Scientist: The target is a BppU family phage baseplate upper protein from Peptostreptococcaceae, possibly one domain of it. Its sequence is: MFKNNLLRIFTIDVDMKTIGKNINTKALFNTKDYKTSILKFNLSMDNKPLDISNCKVIVRILKGNKDKVEIEGKILDAENGVVIVGLNKRALECIGENWVELLVQYNEQKLYSPRMYYTVSNNIYGKGDA

The starting nanobody is: QVQLVESGGGLVQAGGSLRLSCAASGFTFSNALMWWYRQAPGKEREWVAAISWGGGTAWYADSVKGRFTISRDNAKNTVYLQMNSLKPEDTAVYYCNVLPDPFSDTNNDYWGQGTQVTVSA

A model of the two together, with the target as the first chain:
Amino acid sequence: MFKNNLLRIFTIDVDMKTIGKNINTKALFNTKDYKTSILKFNLSMDNKPLDISNCKVIVRILKGNKDKVEIEGKILDAENGVVIVGLNKRALECIGENWVELLVQYNEQKLYSPRMYYTVSNNIYGKGDA
Amino acid sequence: QVQLVESGGGLVQAGGSLRLSCAASGFTFSNALMWWYRQAPGKEREWVAAISWGGGTAWYADSVKGRFTISRDNAKNTVYLQMNSLKPEDTAVYYCNVLPDPFSDTNNDYWGQGTQVTVSA
């Protein structure tokens, strides 16, 4: 159970046809955050919302220590490309920049987003904090 | 265990209305994301509507905007789909879909058994 008003939701506009790389999402989390961290993606292509109906979206995370986490993104508005993901403990345990890309799948088709990152910091007591 | 039981389907004439219900148990309902999907014979399953955890935001497929309304009643652990101005094209089995915990390691969602809606000309 969680309280909805404790959710920290970072909304990221993702142009699937962007020239830019290594996009800073500006999402900042604490390594001890628990059931509060949400990334919400608004996907677009050619200046239009991307229709991701019947697609599967995988949020692919490469942590600073090279560990990988994959989380299925949940599609809130399929016709306008609105996807969310809740970051679990595994996604928040590595301090520093954690790299993210979205994989949109429809049957055999695969479409990867630009590379993005979110930042995880330690709390003031450090890793040994209970 | 997660259980979803849809009800309220049936036969209705074009222009008519139906309200579908999805009774939910086995998880914290107020934290769940809820969807309606539908599937007509020989077609892919089609997204219809979604509703946020608090019920403050809802999303709809273009084919149903202005005619269908998704809502939730957290006291009854139930999500609804009010379907107005029904058309023969709305004929399908309607499915309730839930994500109980968006933060879980498994990230599993669950489906109900479906309820048939038939709209006659």
């Amino acid at each position: 159970m969680f309280k909805n008003n404790l959710l920290r939701i970072f909304t990221i506009d993702v142009d699937m046809k962007t020239i830019g790389k290594n996009i800073n999402t500006k999402a900042l989390f604490n390594t001890k955050d628990y059931k509060t961290s949400i990334l919400k993606f608004n996907l677009s292509m050619d200046n239009k919302p991307l229709d991701i109906s019947n697609c599967k979206v995988i949020v692919r995370i490469l942590k600073g220590n090279k560990d990988k986490v994959e989380i299925e993104g949940k599609i809130l508005d399929a016709e306008n490309g609105v996807v969310i993901v809740g970051l679990n403990k595994r996604a928040l345990e590595c301090i520093g920049e954690n790299w993210v890309e979205l994989l949109v799948q429809y049957n055999e088709q695969k479409l990867y987003s630009p590379r993005m990152y979110y930042t995880v910091s330690n709390n003031i007591y450090g890793k040994g904090d209970a | 265990q997660v259980q979803l039981v849809e009800s309220g389907g049936g036969l209705v004439q074009a222009g008519g209305s139906l309200r579908l219900s999805c009774a939910a148990s086995g998880f914290t309902f107020s934290n769940a994301l809820m969807w309606w999907y539908r599937q007509a014979p020989g077609k892919e399953r089609e997204w219809v509507a979604a509703i946020s955890w608090g019920g403050g935001t809802a999303w709809y497929a273009d084919s149903v905007k202005g005619r269908f309304t998704i809502s939730r009643d957290n006291a009854k652990n139930t999500v609804y789909l009010q379907m107005n101005s029904l058309k023969p094209e709305d004929t399908a089995v309607y499915y309730c879909n839930v994500l109980p915990d968006p933060f879980s390691d498994t990230n599993n969602d669950y489906w109900g058994q479906g309820t048939q809606v038939t709209v006659s000309a």

Where does it sit?

Colleague: Mainly on target strands and loops, spanning hydrophobic Phe2, Ile38, Leu76 and Ile84 and polar Glu72, Lys74, Asn88 and Arg90. All structures and outcomes here are computed, not measured.

Scientist: True or false: changing the binder's tryptophan 35 to tyrosine, in CDR1, favors binding.

Colleague: True, as predicted, and this variant becomes the current lead. The smaller ring gives up packing against target Lys74 but still hydrogen bonds to the Ile75 backbone. Binder Leu33 and Ser104 pick up contacts with that lysine, which may compensate.

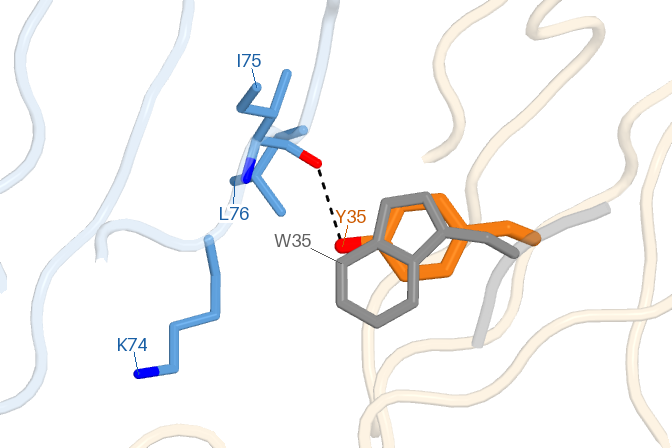
Tryptophan 35 to tyrosine, with the old side chain gray, the new one orange, and target Lys74, Ile75 and Leu76 blue. These views use one predicted model apiece and draw its polar contacts as dashes; some don't hold up in repeat predictions, and the text doesn't count them.

Scientist: Could serine 30 to asparagine, phenylalanine 103 to leucine and threonine 106 to isoleucine boost binding?

Colleague: No, predicted binding drops sharply, and no reliable complex emerges. Binder Ser30 and Thr106 only graze the target, whereas Phe103, in CDR3, nestles among target Phe2, Leu7, Lys35, Thr36, Ile38 and Gly86. Losing that ring is a plausible cause.

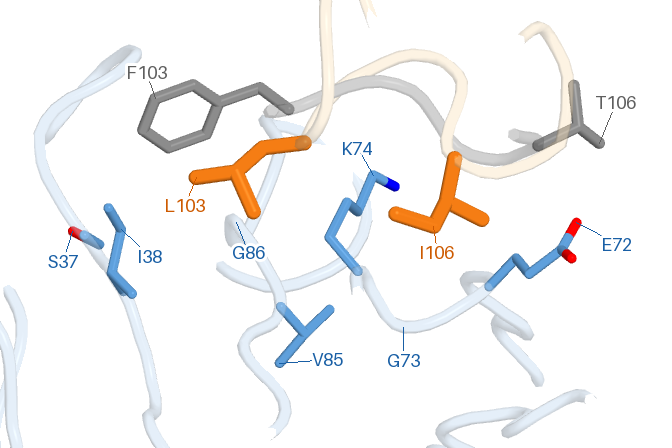
Phenylalanine 103 to leucine and threonine 106 to isoleucine, overlaid on the earlier pose near target Ile38, Glu72 and Gly86.

Scientist: What is the net effect of leucine 33 to phenylalanine with aspartate 105 to glutamate?

Colleague: A predicted loss. Binder residue 33 leaves target Lys74 and Leu76 for Leu7, Ile38 and Ile84, the pose shifts, and binder Tyr35 loses its hydrogen bond. The glutamate keeps the aspartate's bonds, so suspicion falls on the bulkier CDR1 residue.

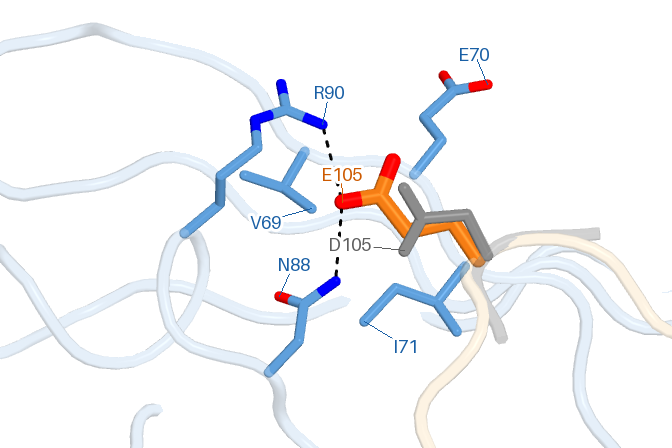
Aspartate 105 to glutamate beside target Ile71, Asn88 and Arg90.

Scientist: Could alanine 32 to serine, leucine 99 to valine and aspartate 105 to glutamate weaken the interaction?

Colleague: Unlikely; they are predicted to strengthen it, and all three join the current lead. Binder Ser32 makes no lasting contact, and Val99 still meets target Lys74. In CDR3, Glu105 retains hydrogen bonds to target Glu72 and Asn88 and a salt bridge to Arg90, while adding packing against Ile71 and Arg90. Its extra methylene may help, though it isn't tested alone.

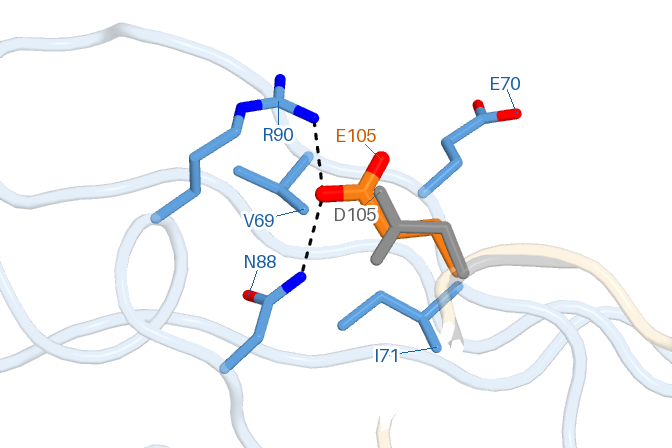
Aspartate 105 to glutamate near target Val69, Ile71, Asn88 and Arg90.

Scientist: Does asparagine 31 to aspartate, with glutamate 105 to aspartate, favor or disfavor binding?

Colleague: It strongly disfavors modelled binding. Binder residue 31 trades hydrogen bonds to the backbone of target Met1 and Phe2 for a salt bridge with Lys35, probably because aspartate lacks asparagine's donor group. The shorter binder Asp105 also forfeits glutamate's packing.

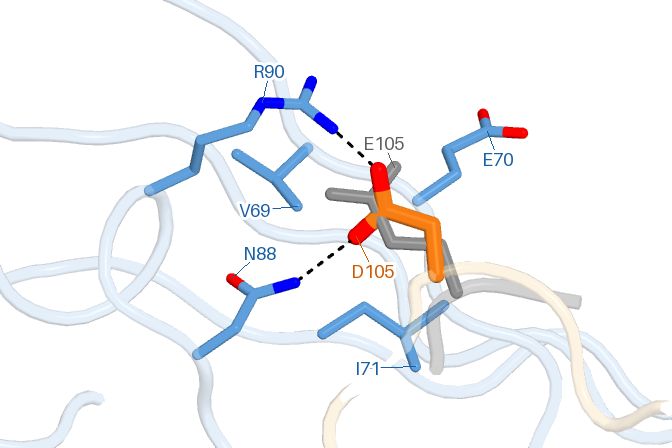
Glutamate 105 to aspartate beside target Ile71, Asn88 and Arg90.

Scientist: Evaluate phenylalanine 103 to isoleucine, serine 104 to threonine and threonine 106 to serine.

Colleague: Predicted affinity decreases greatly, and the binder cannot be placed with confidence. Branching near the CDR3 backbone may spoil both the fit of Phe103's replacement and the neighboring backbone bond to target Lys74.

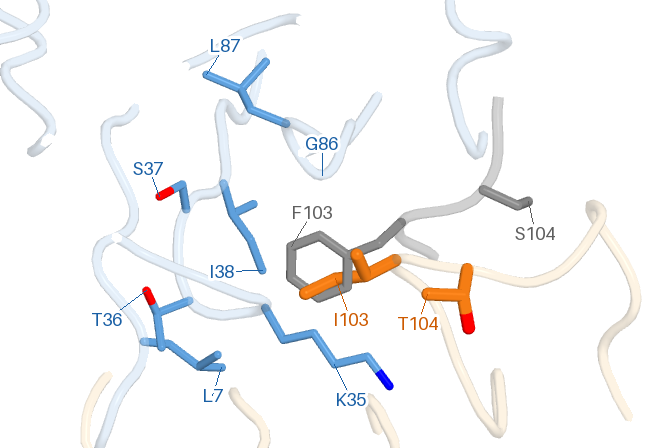
Phenylalanine 103 to isoleucine and serine 104 to threonine near target Lys35, Ile38 and Gly86.

Scientist: True or false: leucine 33 to phenylalanine, tyrosine 35 to methionine and proline 102 to glycine favor binding.

Colleague: False; computed binding is far worse. Methionine loses the hydrogen bond to target Ile75, and glycine loses proline's packing against target Phe2 and its backbone bond with Gly86. Binder Phe33 adds contact with target Ile84, but the pose moves. A floppier CDR3 may contribute.

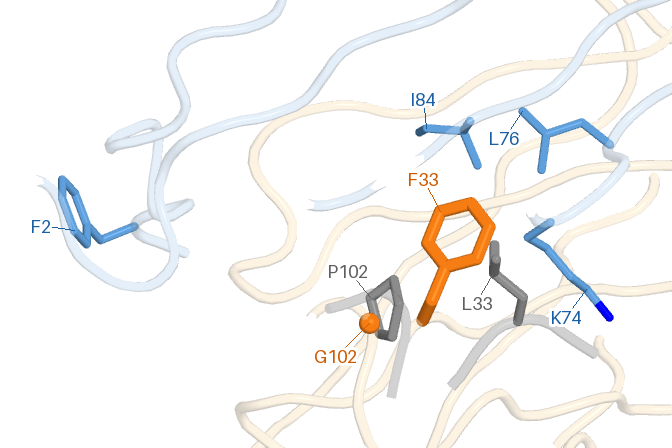
Leucine 33 to phenylalanine and proline 102 to glycine among target Phe2, Lys74, Leu76 and Ile84.

Scientist: Could proline 102 to isoleucine alone boost binding?

Colleague: No, predicted binding stays level, so the current lead stands. Isoleucine keeps the backbone bond with target Gly86 and leans on Ile84 instead of Phe2. Binder Tyr35 gains packing but loses its hydrogen bond, and Leu33 loses packing, apparently an even trade overall.

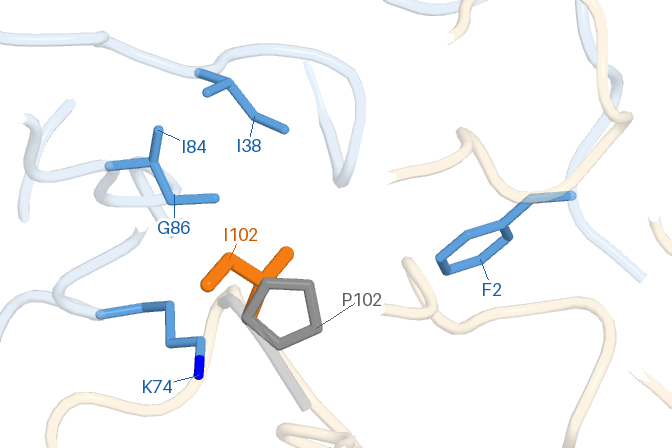
Proline 102 to isoleucine near target Phe2, Ile84 and Gly86.

Scientist: What is the net effect of asparagine 31 to leucine, tryptophan 59 to isoleucine and serine 104 to tyrosine?

Colleague: A large predicted loss. Leucine still touches target Phe2, but its side chain cannot hydrogen bond to the backbone there. Isoleucine, in CDR2, still meets target Leu76 and Asp77, with less surface to offer, and tyrosine keeps the backbone bond to target Lys74. These contacts don't single out a cause.

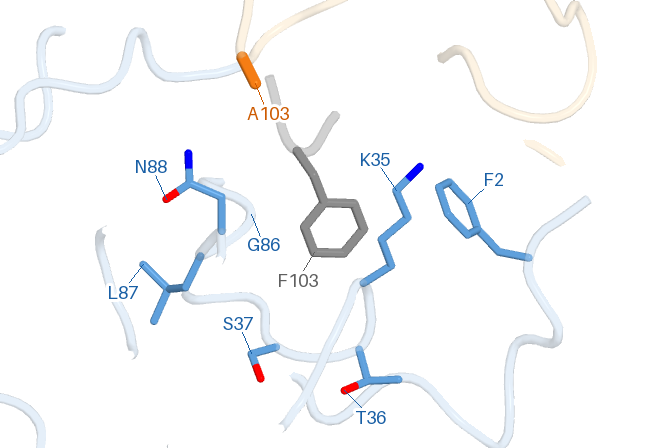
Phenylalanine 103 to alanine, overlaid on the earlier pose near target Phe2, Lys35, Thr36 and Gly86.

Scientist: Those three substitutions actually follow another variant of the same lead, phenylalanine 103 to alanine. Could that one weaken the interaction?

Colleague: Yes, severely in the prediction, leaving no dependable pose. A methyl group presumably cannot span target Phe2, Lys35, Thr36, Ile38 and Gly86 as the ring does, and this substitution isolates the ring's importance. Neither that variant nor the triple after it is carried forward.

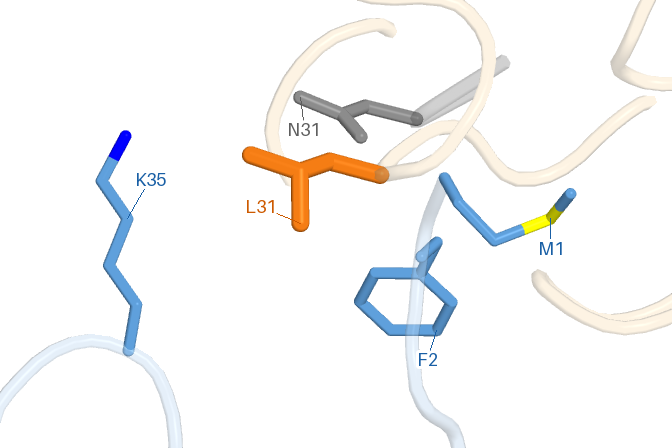
Asparagine 31 to leucine beside target Met1, Phe2 and Lys35.

Scientist: Does glycine 55 to aspartate, with proline 102 to isoleucine, favor or disfavor binding?

Colleague: It favors predicted binding, and both enter the current lead. Where glycine makes no stable contact, Asp55 in CDR2 rests against target Met1 and hydrogen bonds to its backbone. Binder Ile102 only brushes the surface, and Asn31 lets go of target Phe2. Since the isoleucine alone is neutral, the aspartate probably drives the gain, though they may cooperate.

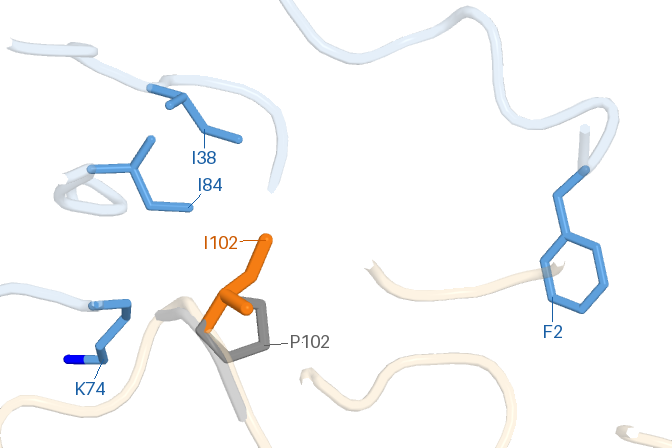
Proline 102 to isoleucine among target Phe2, Ile38, Lys74 and Ile84.

Scientist: Evaluate threonine 106 to phenylalanine with asparagine 107 to alanine.

Colleague: There is no discernible effect on computed affinity, so neither is kept. Binder residue 106 remains peripheral. Ala107 loses bonds to target Gly73 and Lys74 but keeps its backbone bond to Glu72, suggesting the main chain matters more at this point in CDR3.

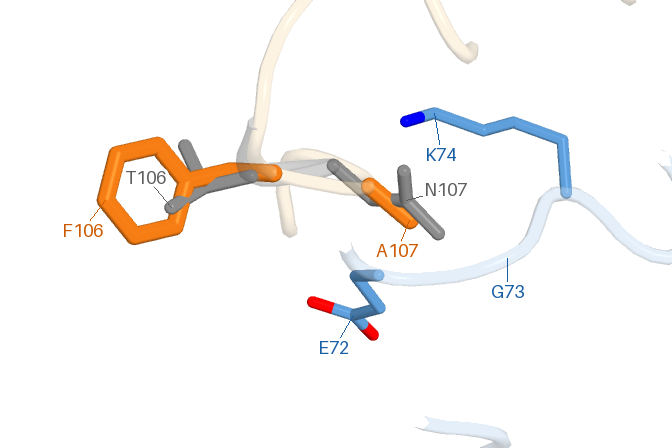
Threonine 106 to phenylalanine and asparagine 107 to alanine beside target Glu72, Gly73 and Lys74.

Scientist: True or false: leucine 33 to tyrosine, alanine 50 to tryptophan and tryptophan 59 to histidine favor binding.

Colleague: False; the prediction is far worse, with no trustworthy placement. All three original residues lie by target Leu76. Two larger rings may crowd it, while histidine offers less hydrophobic cover than tryptophan.

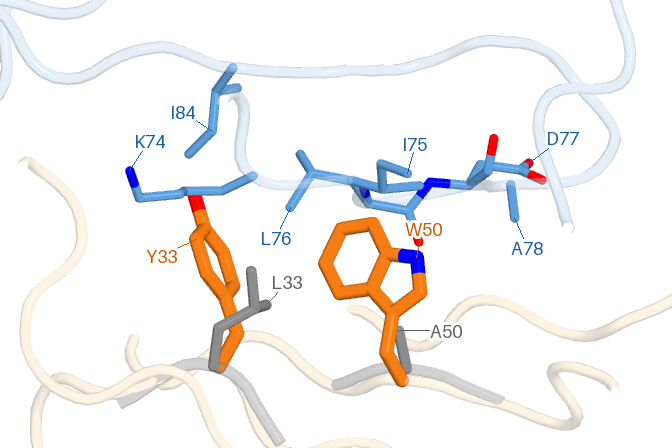
Leucine 33 to tyrosine and alanine 50 to tryptophan, overlaid on the earlier pose near target Lys74, Leu76 and Ile84.

Scientist: Could tyrosine 35 to alanine, aspartate 55 to alanine and phenylalanine 103 to leucine boost binding?

Colleague: No, they are expected to reduce it. The alanines lose the hydrogen bonds to target Ile75 and Met1, and the binder repositions. Leucine keeps target Lys35 and Gly86 and gains Asn88, but leaves Thr36 and Ile38. Any of these losses could contribute.

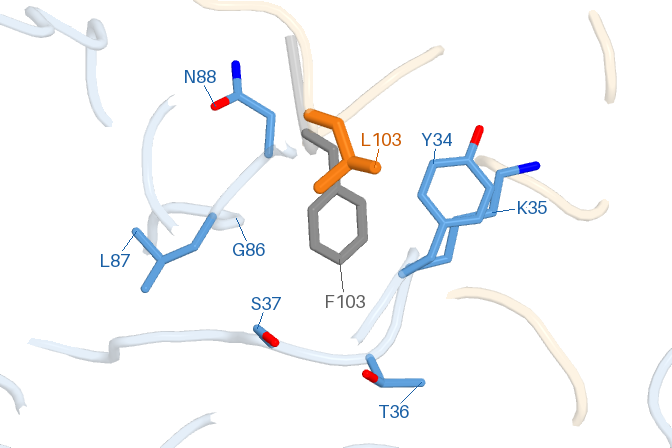
Phenylalanine 103 to leucine near target Lys35, Thr36, Gly86 and Asn88.

Scientist: What is the net effect of glycine 54 to asparagine with phenylalanine 103 to arginine?

Colleague: A steep loss in modelled binding. Asparagine hardly reaches the target. Arginine hydrogen bonds to the backbone of target Lys35 but abandons Thr36, Ile38 and Gly86, and binder Ser104 and Glu105 lose backbone bonds. A flexible, charged chain seems to anchor CDR3 poorly.

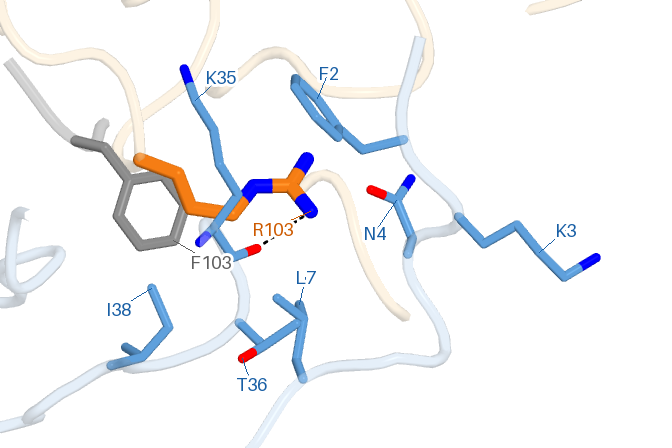
Phenylalanine 103 to arginine near target Phe2, Leu7, Lys35 and Ile38.

Scientist: Could glycine 54 to alanine with glutamate 105 to aspartate weaken the interaction?

Colleague: Yes, the predicted weakening is large. Alanine gains a backbone bond with target Asn4, but aspartate holds only Asn88, losing Ile71, Glu72 and the Arg90 salt bridge. Neighboring CDR3 bonds also disappear, perhaps because the shorter acid holds the loop less securely.

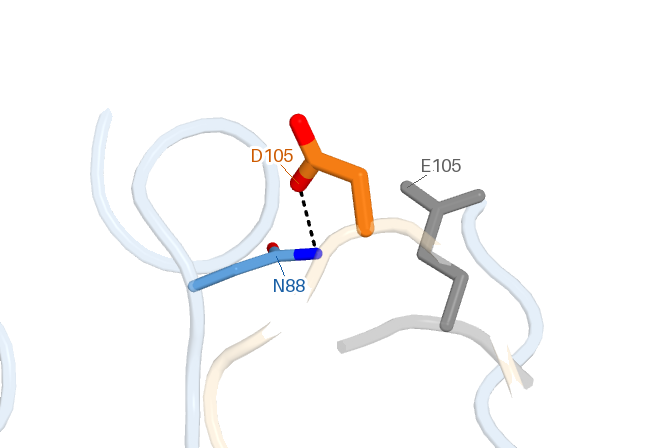
Glutamate 105 to aspartate beside target Asn88, with the earlier binder overlaid on the new pose.

Scientist: Do leucine 33 to tyrosine, valine 99 to leucine and serine 104 to lysine favor or disfavor binding?

Colleague: They heavily disfavor it in the prediction. Tyrosine exchanges target Lys74 for Ile84, which binder Trp53 no longer touches. The other two keep their contacts with target Lys74. Crowding by the ring or repulsion between lysines is possible, but the contacts don't explain so large a drop.

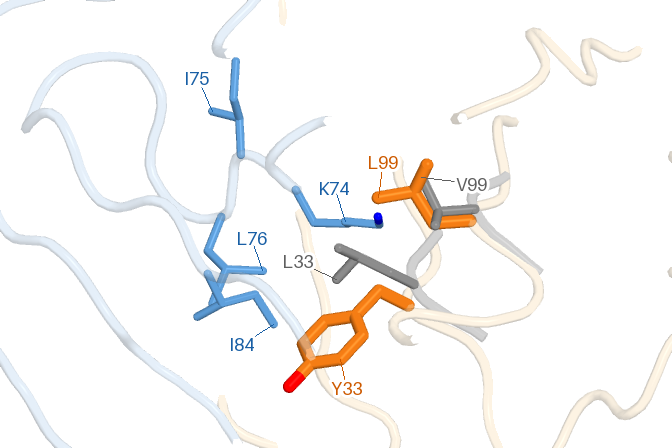
Leucine 33 to tyrosine and valine 99 to leucine near target Lys74, Leu76 and Ile84.

Scientist: Which design is best overall?

Colleague: The one combining alanine 32 to serine, tryptophan 35 to tyrosine, glycine 55 to aspartate, leucine 99 to valine, proline 102 to isoleucine and aspartate 105 to glutamate. It is predicted to bind far better than the start, with a confidently modelled interface. Its sequence is: QVQLVESGGGLVQAGGSLRLSCAASGFTFSNSLMYWYRQAPGKEREWVAAISWGDGTAWYADSVKGRFTISRDNAKNTVYLQMNSLKPEDTAVYYCNVVPDIFSETNNDYWGQGTQVTVSA

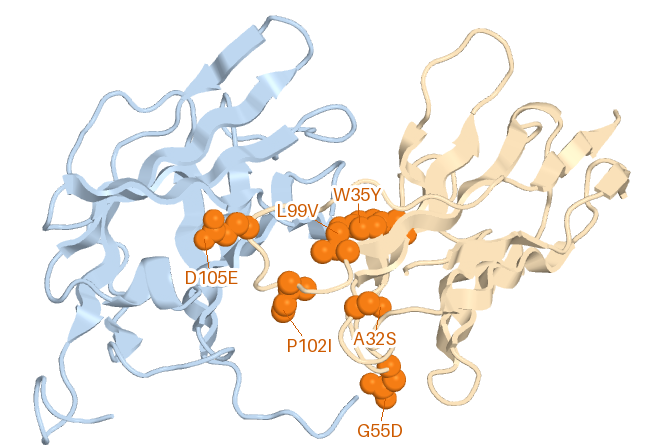
The final complex, with the target pale blue, the binder pale orange and side chains differing from the start as orange spheres.

Scientist: So what does this target want from a binder?

Colleague: In CDR3, the predictions favor an aromatic Phe103 against target Lys35, Thr36, Ile38 and Gly86, and a long acidic Glu105 reaching target Ile71, Asn88 and Arg90. They also favor side chains that hydrogen bond to target backbone: binder Tyr35 to Ile75, and probably binder Asp55 to Met1. Around target Leu76, they favor keeping the binder's moderately sized Leu33 and broad Trp59.

Binder positions 102, 106 and 107 appear more tolerant. The predictions argue against replacing Phe103, shortening Glu105, putting a ring at 33 or removing Asn31's amide, although only the first is tested in isolation.